The target is the transcription regulator PadR N-terminal domain-containing protein.

Target sequence: MMRNIFMGFIRIHLLHHASEGEIFGAEMMAELRRHGYLISSGTLYPILHSLEKDGYLTRRDEVVRGKVRKYYRITEKGINALEDAKKKIQELTEEVM

Starting nanobody, numbered sequentially along the chain: QVKLEESGGGLVQAGGSLRLSCAASERLSSDYFMAWFRQAPGAEREFVAVIFWSDGDTYYADSVKGRFTISRDNAKVTVYLQMNNLKREDTAVYFCAVGSDIIVMSPNPPDYYWGQGTQVTVSS

Here is the predicted structure of the unmutated complex.
Amino acid sequence: MMRNIFMGFIRIHLLHHASEGEIFGAEMMAELRRHGYLISSGTLYPILHSLEKDGYLTRRDEVVRGKVRKYYRITEKGINALEDAKKKIQELTEEVM
Amino acid sequence: QVKLEESGGGLVQAGGSLRLSCAASERLSSDYFMAWFRQAPGAEREFVAVIFWSDGDTYYADSVKGRFTISRDNAKVTVYLQMNNLKREDTAVYFCAVGSDIIVMSPNPPDYYWGQGTQVTVSS
Repeated sequence: MMRNIFMGFIRIHLLHHASEGEIFGAEMMAELRRHGYLISSGTLYPILHSLEKDGYLTRRDEVVRGKVRKYYRITEKGINALEDAKKKIQELTEEVM
Repeated sequence: QVKLEESGGGLVQAGGSLRLSCAASERLSSDYFMAWFRQAPGAEREFVAVIFWSDGDTYYADSVKGRFTISRDNAKVTVYLQMNNLKREDTAVYFCAVGSDIIVMSPNPPDYYWGQGTQVTVSS
């Protein structure tokens, strides 16, 4: 149960940061650590791919130091999903806090 | 139900080394991590180190980075914590933990399997 809850929180973190600018995997692993979450690259990258596949993020690739780096930007669908999630977070906070 | 057994604790002088072991009773899925937490007298339990089983990624608390190394035995479901340059503040009960592919750095993370703990005491 708790894994699924925390995976949901991580997705909201990713959408939030993607709403502020382009993001990439290593940056997000560091950001999640600052919020007390550690996940492997083998867990994070499939999450980013799923968000792209489902239309919440778009991706562009850039070669950085001979390796492909994937940059993600939030879509209009992603912004709408983030705003809906924020409303539910507020409602949940008011009920359980 | 996964059962964890820690070993390797003891009394050691400051500057010395110890190696902790944690063996799991059954094979873990590739989605799991194994981690070490510790609890000093009168303090909350704190994260020390983790290794993710899927890719071997490791992470350390800032207080132990550069001094402690977590590793695993590929042939067994066993992790090790090599502790070098031990300091008095490293004195604690060390707990092995197993959980899913996320670790929450909090004193009471939910849904983990915990070992019984092994005492590490660092003398002056």

Every structure and outcome here comes from computation, so the verdicts reflect predictions and not measured binding.

What happens when the starting nanobody, the current lead, takes two CDR2 mutations, phenylalanine 52 to isoleucine and tyrosine 59 to lysine?

Prediction: The variant underperforms in silico by a wide margin, with no reliable binding pose. In the lead, Phe52 lies against the target's loop residues Leu38, Ile39 and Ser40, and Tyr59 also touches Leu38. Removing both rings may leave that greasy leucine poorly covered.

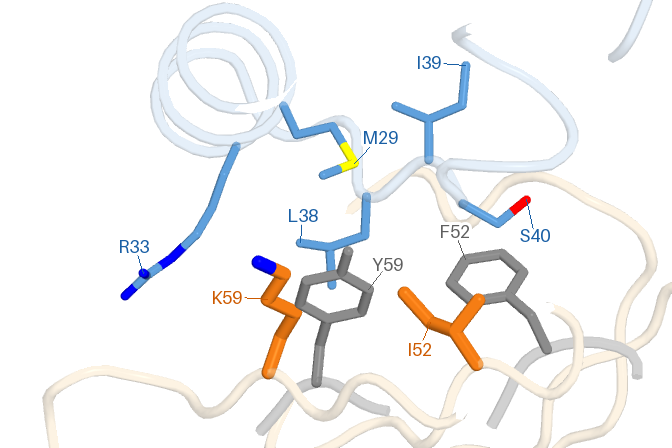
Phenylalanine 52 to isoleucine and tyrosine 59 to lysine near target Leu38, Ile39 and Ser40, with old side chains gray, new ones orange and target residues blue. Here and below, any dashes link polar atoms that lie close in one sampled model; the description keeps to bonds found in a majority of the models.

How does CDR3 respond to serine 100 to alanine, aspartate 101 to serine and aspartate 111 to glycine?

Prediction: In silico, it underperforms the lead. Ser100 touches the target's Arg3, Asp101 forms a salt bridge with that arginine, and Asp111 hydrogen-bonds to the backbone of target Met2. The new contacts are uncertain, but stripping polar partners from this helix is a plausible cost.

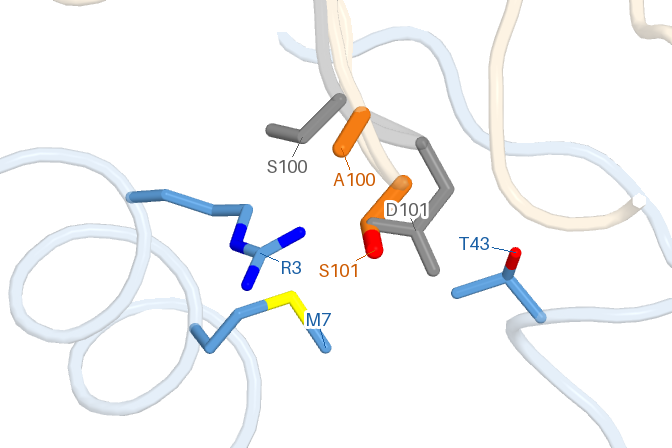
Serine 100 to alanine and aspartate 101 to serine, with target Arg3, Met7 and Thr43.

What about tyrosine 59 to threonine in CDR2 with aspartate 101 to serine in CDR3?

Prediction: This pair underperforms in silico and cannot be placed with confidence. Threonine has less reach than the tyrosine that touches target Leu38, and neutral serine cannot keep the salt bridge to target Arg3. Either loss could matter.

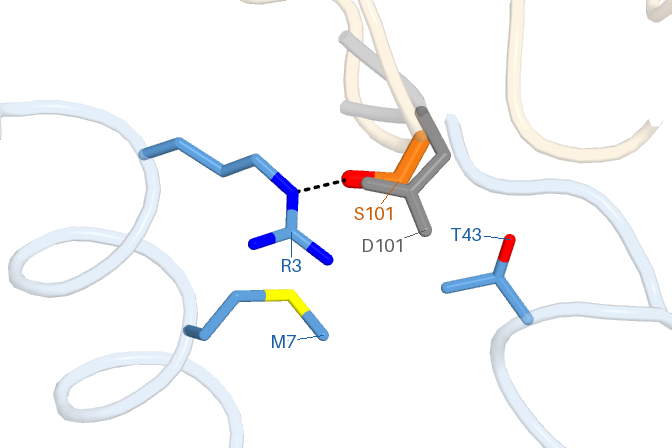
Aspartate 101 to serine, with target Arg3, Met7 and Thr43.

Suppose CDR2 takes phenylalanine 52 to histidine and aspartate 57 to threonine?

Prediction: The lead outperforms this variant in silico. Asp57 hydrogen-bonds to both the side chain and backbone of target Ser41, which threonine may struggle to copy. Histidine keeps a ring beside target Leu38, though a smaller, more polar one. No dependable pose is available to test either idea.

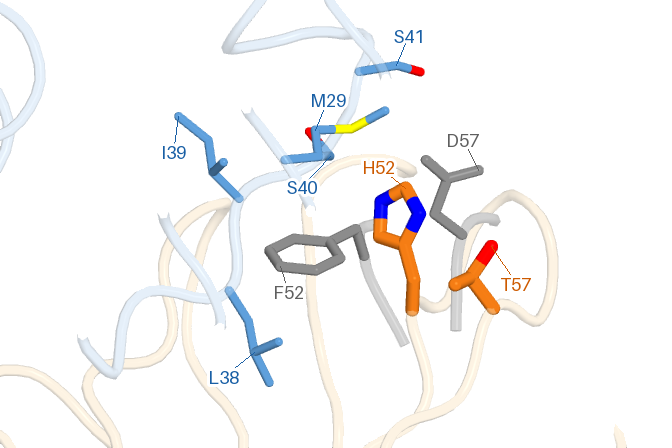
Phenylalanine 52 to histidine and aspartate 57 to threonine, with target Leu38 through Ser41.

What follows from valine 50 to phenylalanine and tyrosine 59 to leucine in CDR2, plus serine 100 to isoleucine in CDR3?

Prediction: The variant underperforms heavily in silico. Val50 only grazes target Leu38, but a phenylalanine might crowd that spot just as Tyr59's ring is removed. Isoleucine also puts a greasy group where serine meets target Arg3. With the pose unresolved, these remain guesses.

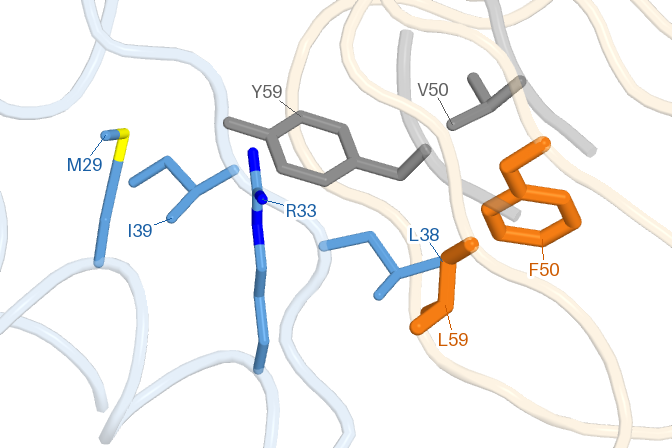
Valine 50 to phenylalanine and tyrosine 59 to leucine, with target Arg33, Leu38 and Ile39.

How do tyrosine 59 to arginine in CDR2 and aspartate 111 to glutamate in CDR3 fare?

Prediction: They underperform in silico, leaving the docking uncertain. Arginine replaces a ring on target Leu38 with a positive charge near the target's Arg33. Glutamate keeps its charge, but its extra length may disturb the hydrogen bond to target Met2.

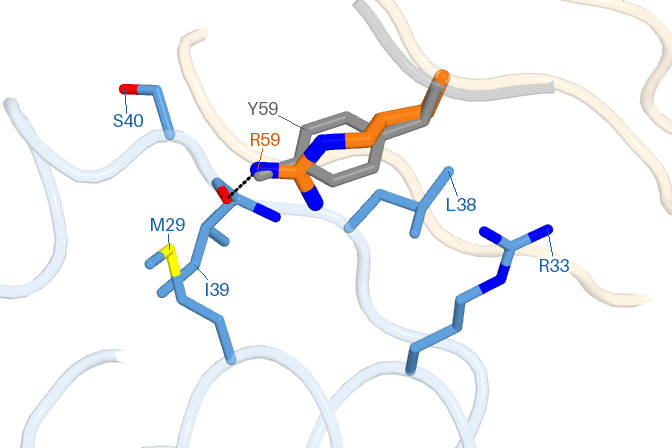
Tyrosine 59 to arginine, with target Met29, Arg33 and Leu38.

And if tyrosine 59 to arginine is paired with phenylalanine 52 to isoleucine?

Prediction: This variant also underperforms in silico, without a trustworthy pose. As in the first variant, both CDR2 rings leave target Leu38, and a branched side chain with a charged neighbour seems a poor replacement.

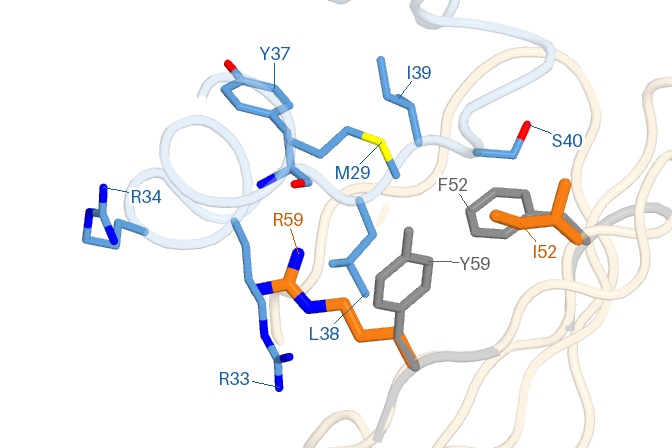
Tyrosine 59 to arginine and phenylalanine 52 to isoleucine, laid onto the earlier design's pose by target Arg33 and Leu38.

What comes of phenylalanine 52 to valine in CDR2 with serine 100 to alanine in CDR3?

Prediction: The result is severe underperformance in silico. No clear pose emerges, but valine is probably too short to span target Leu38, Ile39 and Ser40. Alanine merely removes a hydroxyl beside target Arg3, although its share cannot be separated out.

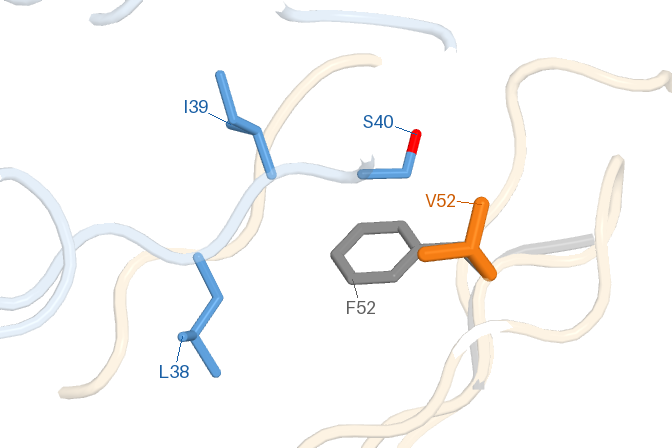
Phenylalanine 52 to valine, laid onto the earlier design's pose by target Leu38, Ile39 and Ser40.

Where does phenylalanine 52 to tyrosine lead, alongside aspartate 101 to threonine and isoleucine 103 to tyrosine in CDR3?

Prediction: The combination underperforms in silico, and its placement is doubtful. The ring at 52 survives with an added hydroxyl, but the charge facing target Arg3 is gone. Ile103 both touches target Leu38 and pairs with its backbone, an arrangement that a bulky tyrosine could upset.

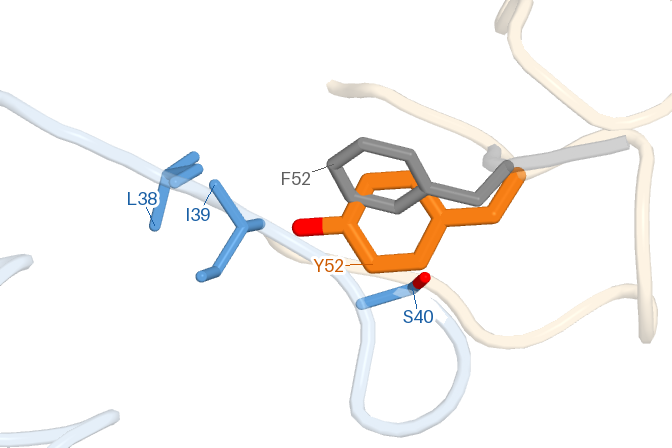
Phenylalanine 52 to tyrosine, laid onto the earlier design's pose by target Leu38, Ile39 and Ser40.

What if CDR3 receives isoleucine 102 to methionine, valine 104 to glycine and methionine 105 to valine?

Prediction: In silico, the variant underperforms. Ile102 nestles among target Phe6, Met7, Ile10, Tyr37 and Ile39, Val104 touches Phe6 and Tyr37, and Met105 pairs with the backbone of target Gly36. The new arrangement is unresolved, though glycine at 104 would give up packing and loosen the loop.

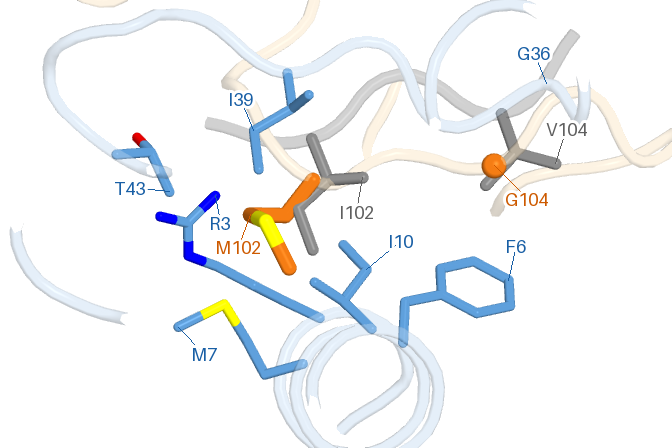
Isoleucine 102 to methionine and valine 104 to glycine, with target Phe6, Met7, Ile10 and Ile39.

How about valine 50 to isoleucine in CDR2, with isoleucine 103 to valine and methionine 105 to lysine in CDR3?

Prediction: These mutations underperform in silico and yield no convincing complex. The first two are modest size changes around target Leu38. Met105, however, rests against the target's Arg33, where lysine could meet charge repulsion.

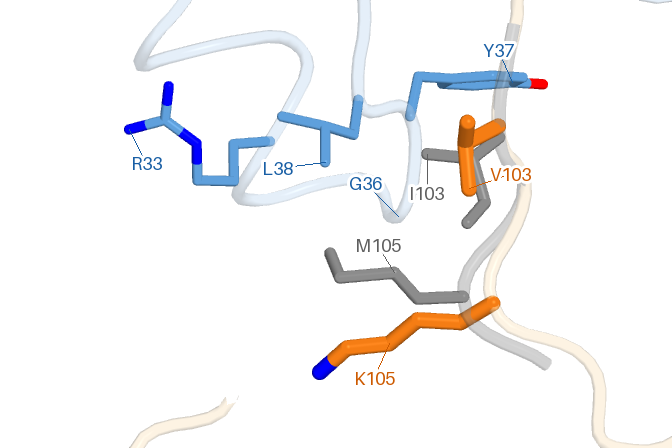
Isoleucine 103 to valine and methionine 105 to lysine, with target Arg33, Gly36 and Leu38.

What is the effect of serine 100 to arginine, isoleucine 102 to glycine and proline 110 to leucine, all in CDR3?

Prediction: The variant outperforms the starting design in silico and becomes the current lead with all three mutations. Gly102 gives up isoleucine's hydrophobic contacts but makes a backbone hydrogen bond with target Leu38. Arg100 lies against target Arg3 despite their like charges, and Leu110 loses proline's contacts with target Met2 and Phe6.

The rest of the interface shifts too. The nanobody's Phe33 reaches target Leu38, which Tyr59 and the Ile103 side chain leave. Phe52 now touches target Arg33, and Asp57 forms a salt bridge with it, while Asp101 loses its bridge to target Arg3. Glycine's flexibility may permit a better overall fit, but no single mutation can be credited.

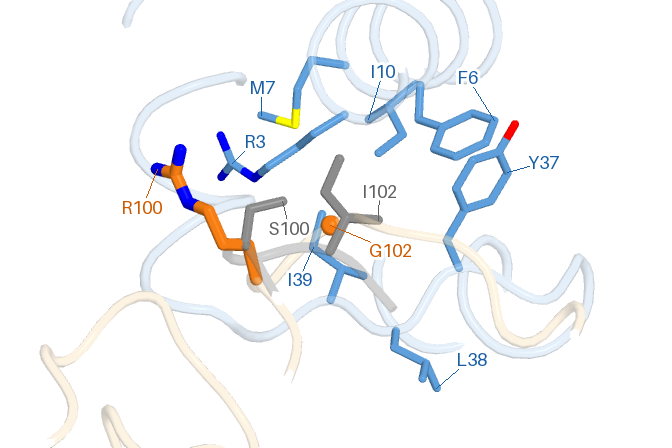
Isoleucine 102 to glycine and serine 100 to arginine, with target Arg3, Phe6 and Leu38.

How does this lead take phenylalanine 52 to methionine in CDR2 and isoleucine 103 to glutamate in CDR3?

Prediction: The variant underperforms it in silico. Met52 still covers target Leu38, Ile39 and Ser40 but misses Arg33. Glu103 keeps the backbone bond to target Leu38 and the contact with Arg3, yet loses Phe6. The nanobody's Phe47 also leaves Leu38, and its Ser54 no longer bonds to Ser40, so thinner coverage of the target is a likely cause.

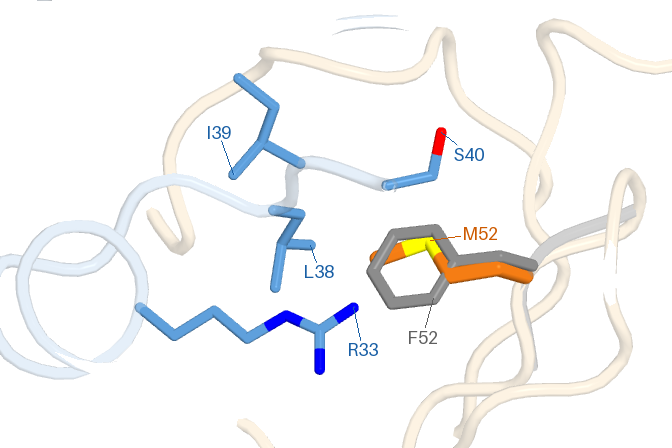
Phenylalanine 52 to methionine, with target Arg33, Leu38, Ile39 and Ser40.

What do phenylalanine 33 to leucine in CDR1 and methionine 105 to alanine in CDR3 do?

Prediction: Together they outperform the lead in silico, and both are carried forward. Leu33 and Ala105 each still touch target Leu38, and Ala105 keeps the backbone bond to target Gly36 while packing less against it. The nanobody's Val50 and Ile103 now close on Leu38, with Ile103 leaving target Arg3 and Phe6. Smaller side chains may let the nanobody fit more snugly around the leucine.

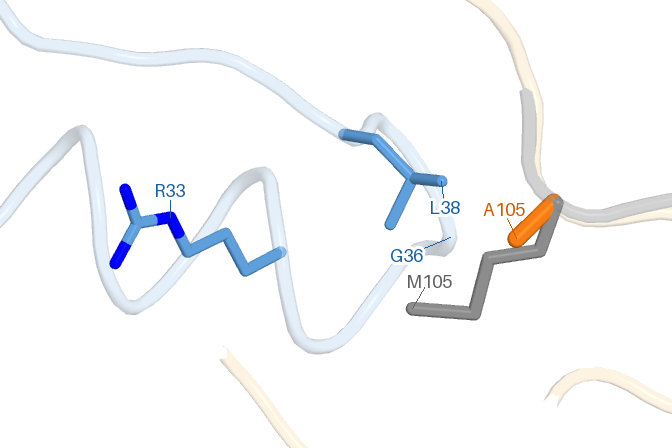
Methionine 105 to alanine, with target Arg33, Gly36 and Leu38.

What about isoleucine 103 to threonine and valine 104 to proline in CDR3?

Prediction: This pair outperforms in silico, giving a new current lead. Thr103 loses side-chain contact with target Leu38 but retains the backbone bond, and Pro104 touches target Phe6 and Tyr37 as valine did. The nanobody's Asp101 gains contact with target Thr43. Such small contact changes do not fully explain the gain.

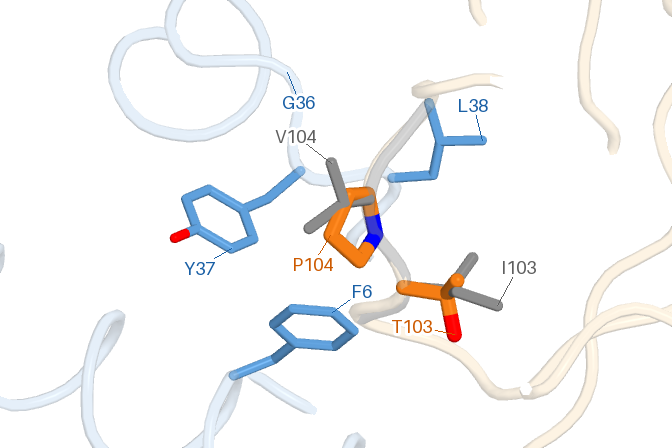
Isoleucine 103 to threonine and valine 104 to proline, with target Phe6, Tyr37 and Leu38.

Suppose the lead takes tyrosine 59 to tryptophan in CDR2 and glycine 102 to arginine in CDR3?

Prediction: It then underperforms sharply in silico. Trp59 rests on target Arg33, as tyrosine does in the lead. Arg102 keeps its backbone bond and reaches target Met7, Ile10, Ile39 and Thr43, but brings positive charge into a largely hydrophobic patch near target Arg3. The nanobody's Ser54 and Asp101 lose hydrogen bonds to Ser40 and Arg3 respectively, and Pro104 leaves target Tyr37. Misplaced charge and bulk probably outweigh the added packing.

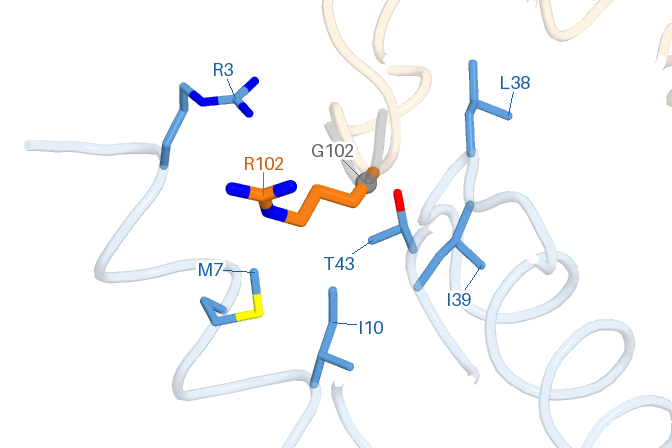
Glycine 102 to arginine, with target Arg3, Met7, Ile10, Ile39 and Thr43.

How do proline 104 to valine and serine 106 to glutamine in CDR3 compare?

Prediction: The variant roughly matches the lead in silico, and neither mutation is kept. Valine touches the same target Phe6 and Tyr37, and neither residue at 106 has a lasting contact. This suggests that proline's rigidity is not essential at 104.

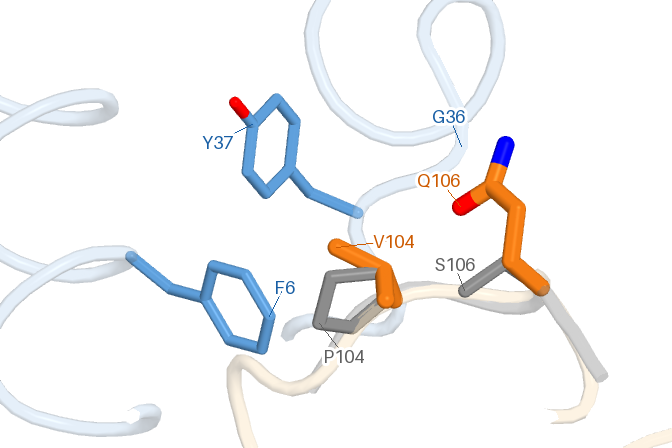
Proline 104 to valine and serine 106 to glutamine, with target Phe6, Gly36 and Tyr37.

What happens with phenylalanine 52 to glycine in CDR2, plus aspartate 101 to serine and leucine 110 to isoleucine in CDR3?

Prediction: The variant underperforms drastically in silico. Gly52 abandons the ring's contacts with target Arg33, Leu38, Ile39 and Ser40. Ser101 keeps several hydrogen bonds but loses the one to the side chain of target Ser40, along with packing there and on Thr43. Ile110 only brushes target Met2. The nanobody's Ser54 also releases Ser40, and new contacts from its Asp55, Thr103 and Tyr112 apparently cannot make up for the exposed loop.

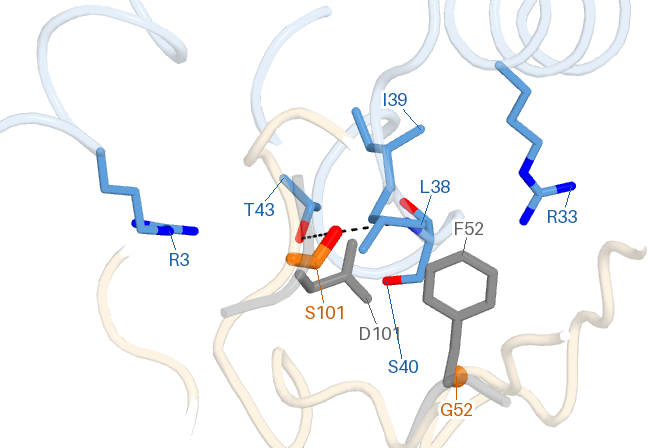
Phenylalanine 52 to glycine and aspartate 101 to serine, with target Arg3, Leu38, Ser40 and Thr43.

What is the result of aspartate 57 to glycine in CDR2 and leucine 110 to lysine in CDR3?

Prediction: In silico, this variant underperforms the lead. Glycine removes the salt bridge to target Arg33, while position 110 stays clear of the target with either side chain. The lost charge pair is the likelier explanation.

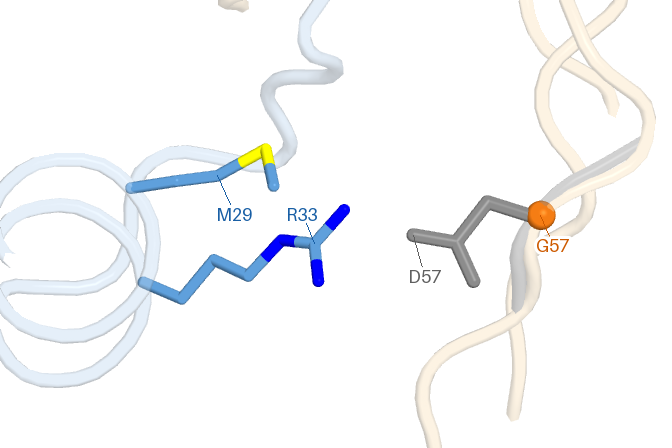
Aspartate 57 to glycine, with target Met29 and Arg33.

The best design overall carries Leu33, Arg100, Gly102, Thr103, Pro104, Ala105 and Leu110. It far outperforms the start in silico, with a moderately confident predicted interface.

Final sequence: QVKLEESGGGLVQAGGSLRLSCAASERLSSDYLMAWFRQAPGAEREFVAVIFWSDGDTYYADSVKGRFTISRDNAKVTVYLQMNNLKREDTAVYFCAVGRDGTPASPNPLDYYWGQGTQVTVSS

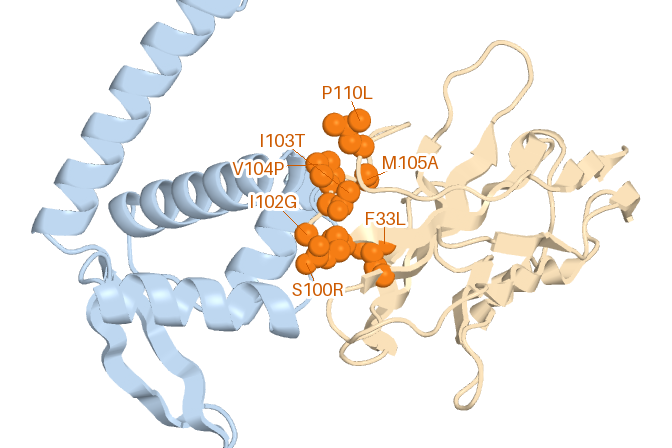
The whole final complex, with the target pale blue, the nanobody pale orange and side chains that differ from the start as orange spheres.

What, then, does this target want from a binder? The predictions favor a close fit around its loop from Gly36 to Ser40, above all Leu38. The nanobody's Leu33, Phe47, Val50, Phe52 and Ala105 surround that leucine with hydrophobic side chains, while the backbone at 102, 103 and 105 hydrogen-bonds to the loop. Small residues at 102 and 105 suit this arrangement, as does threonine at 103, and either proline or valine at 104 covers target Phe6 and Tyr37.

Around that core, the predictions favor Asp57 and Tyr59 against target Arg33, and the polar Ser54, Asp55 and Asp101 for target Ser40, Ser41 and Thr43. They argue against replacing Phe52 or Tyr59, removing the acid at 57 or 101, or putting a large positive side chain at 102. Because every variant combines mutations, these preferences are inferences about individual positions.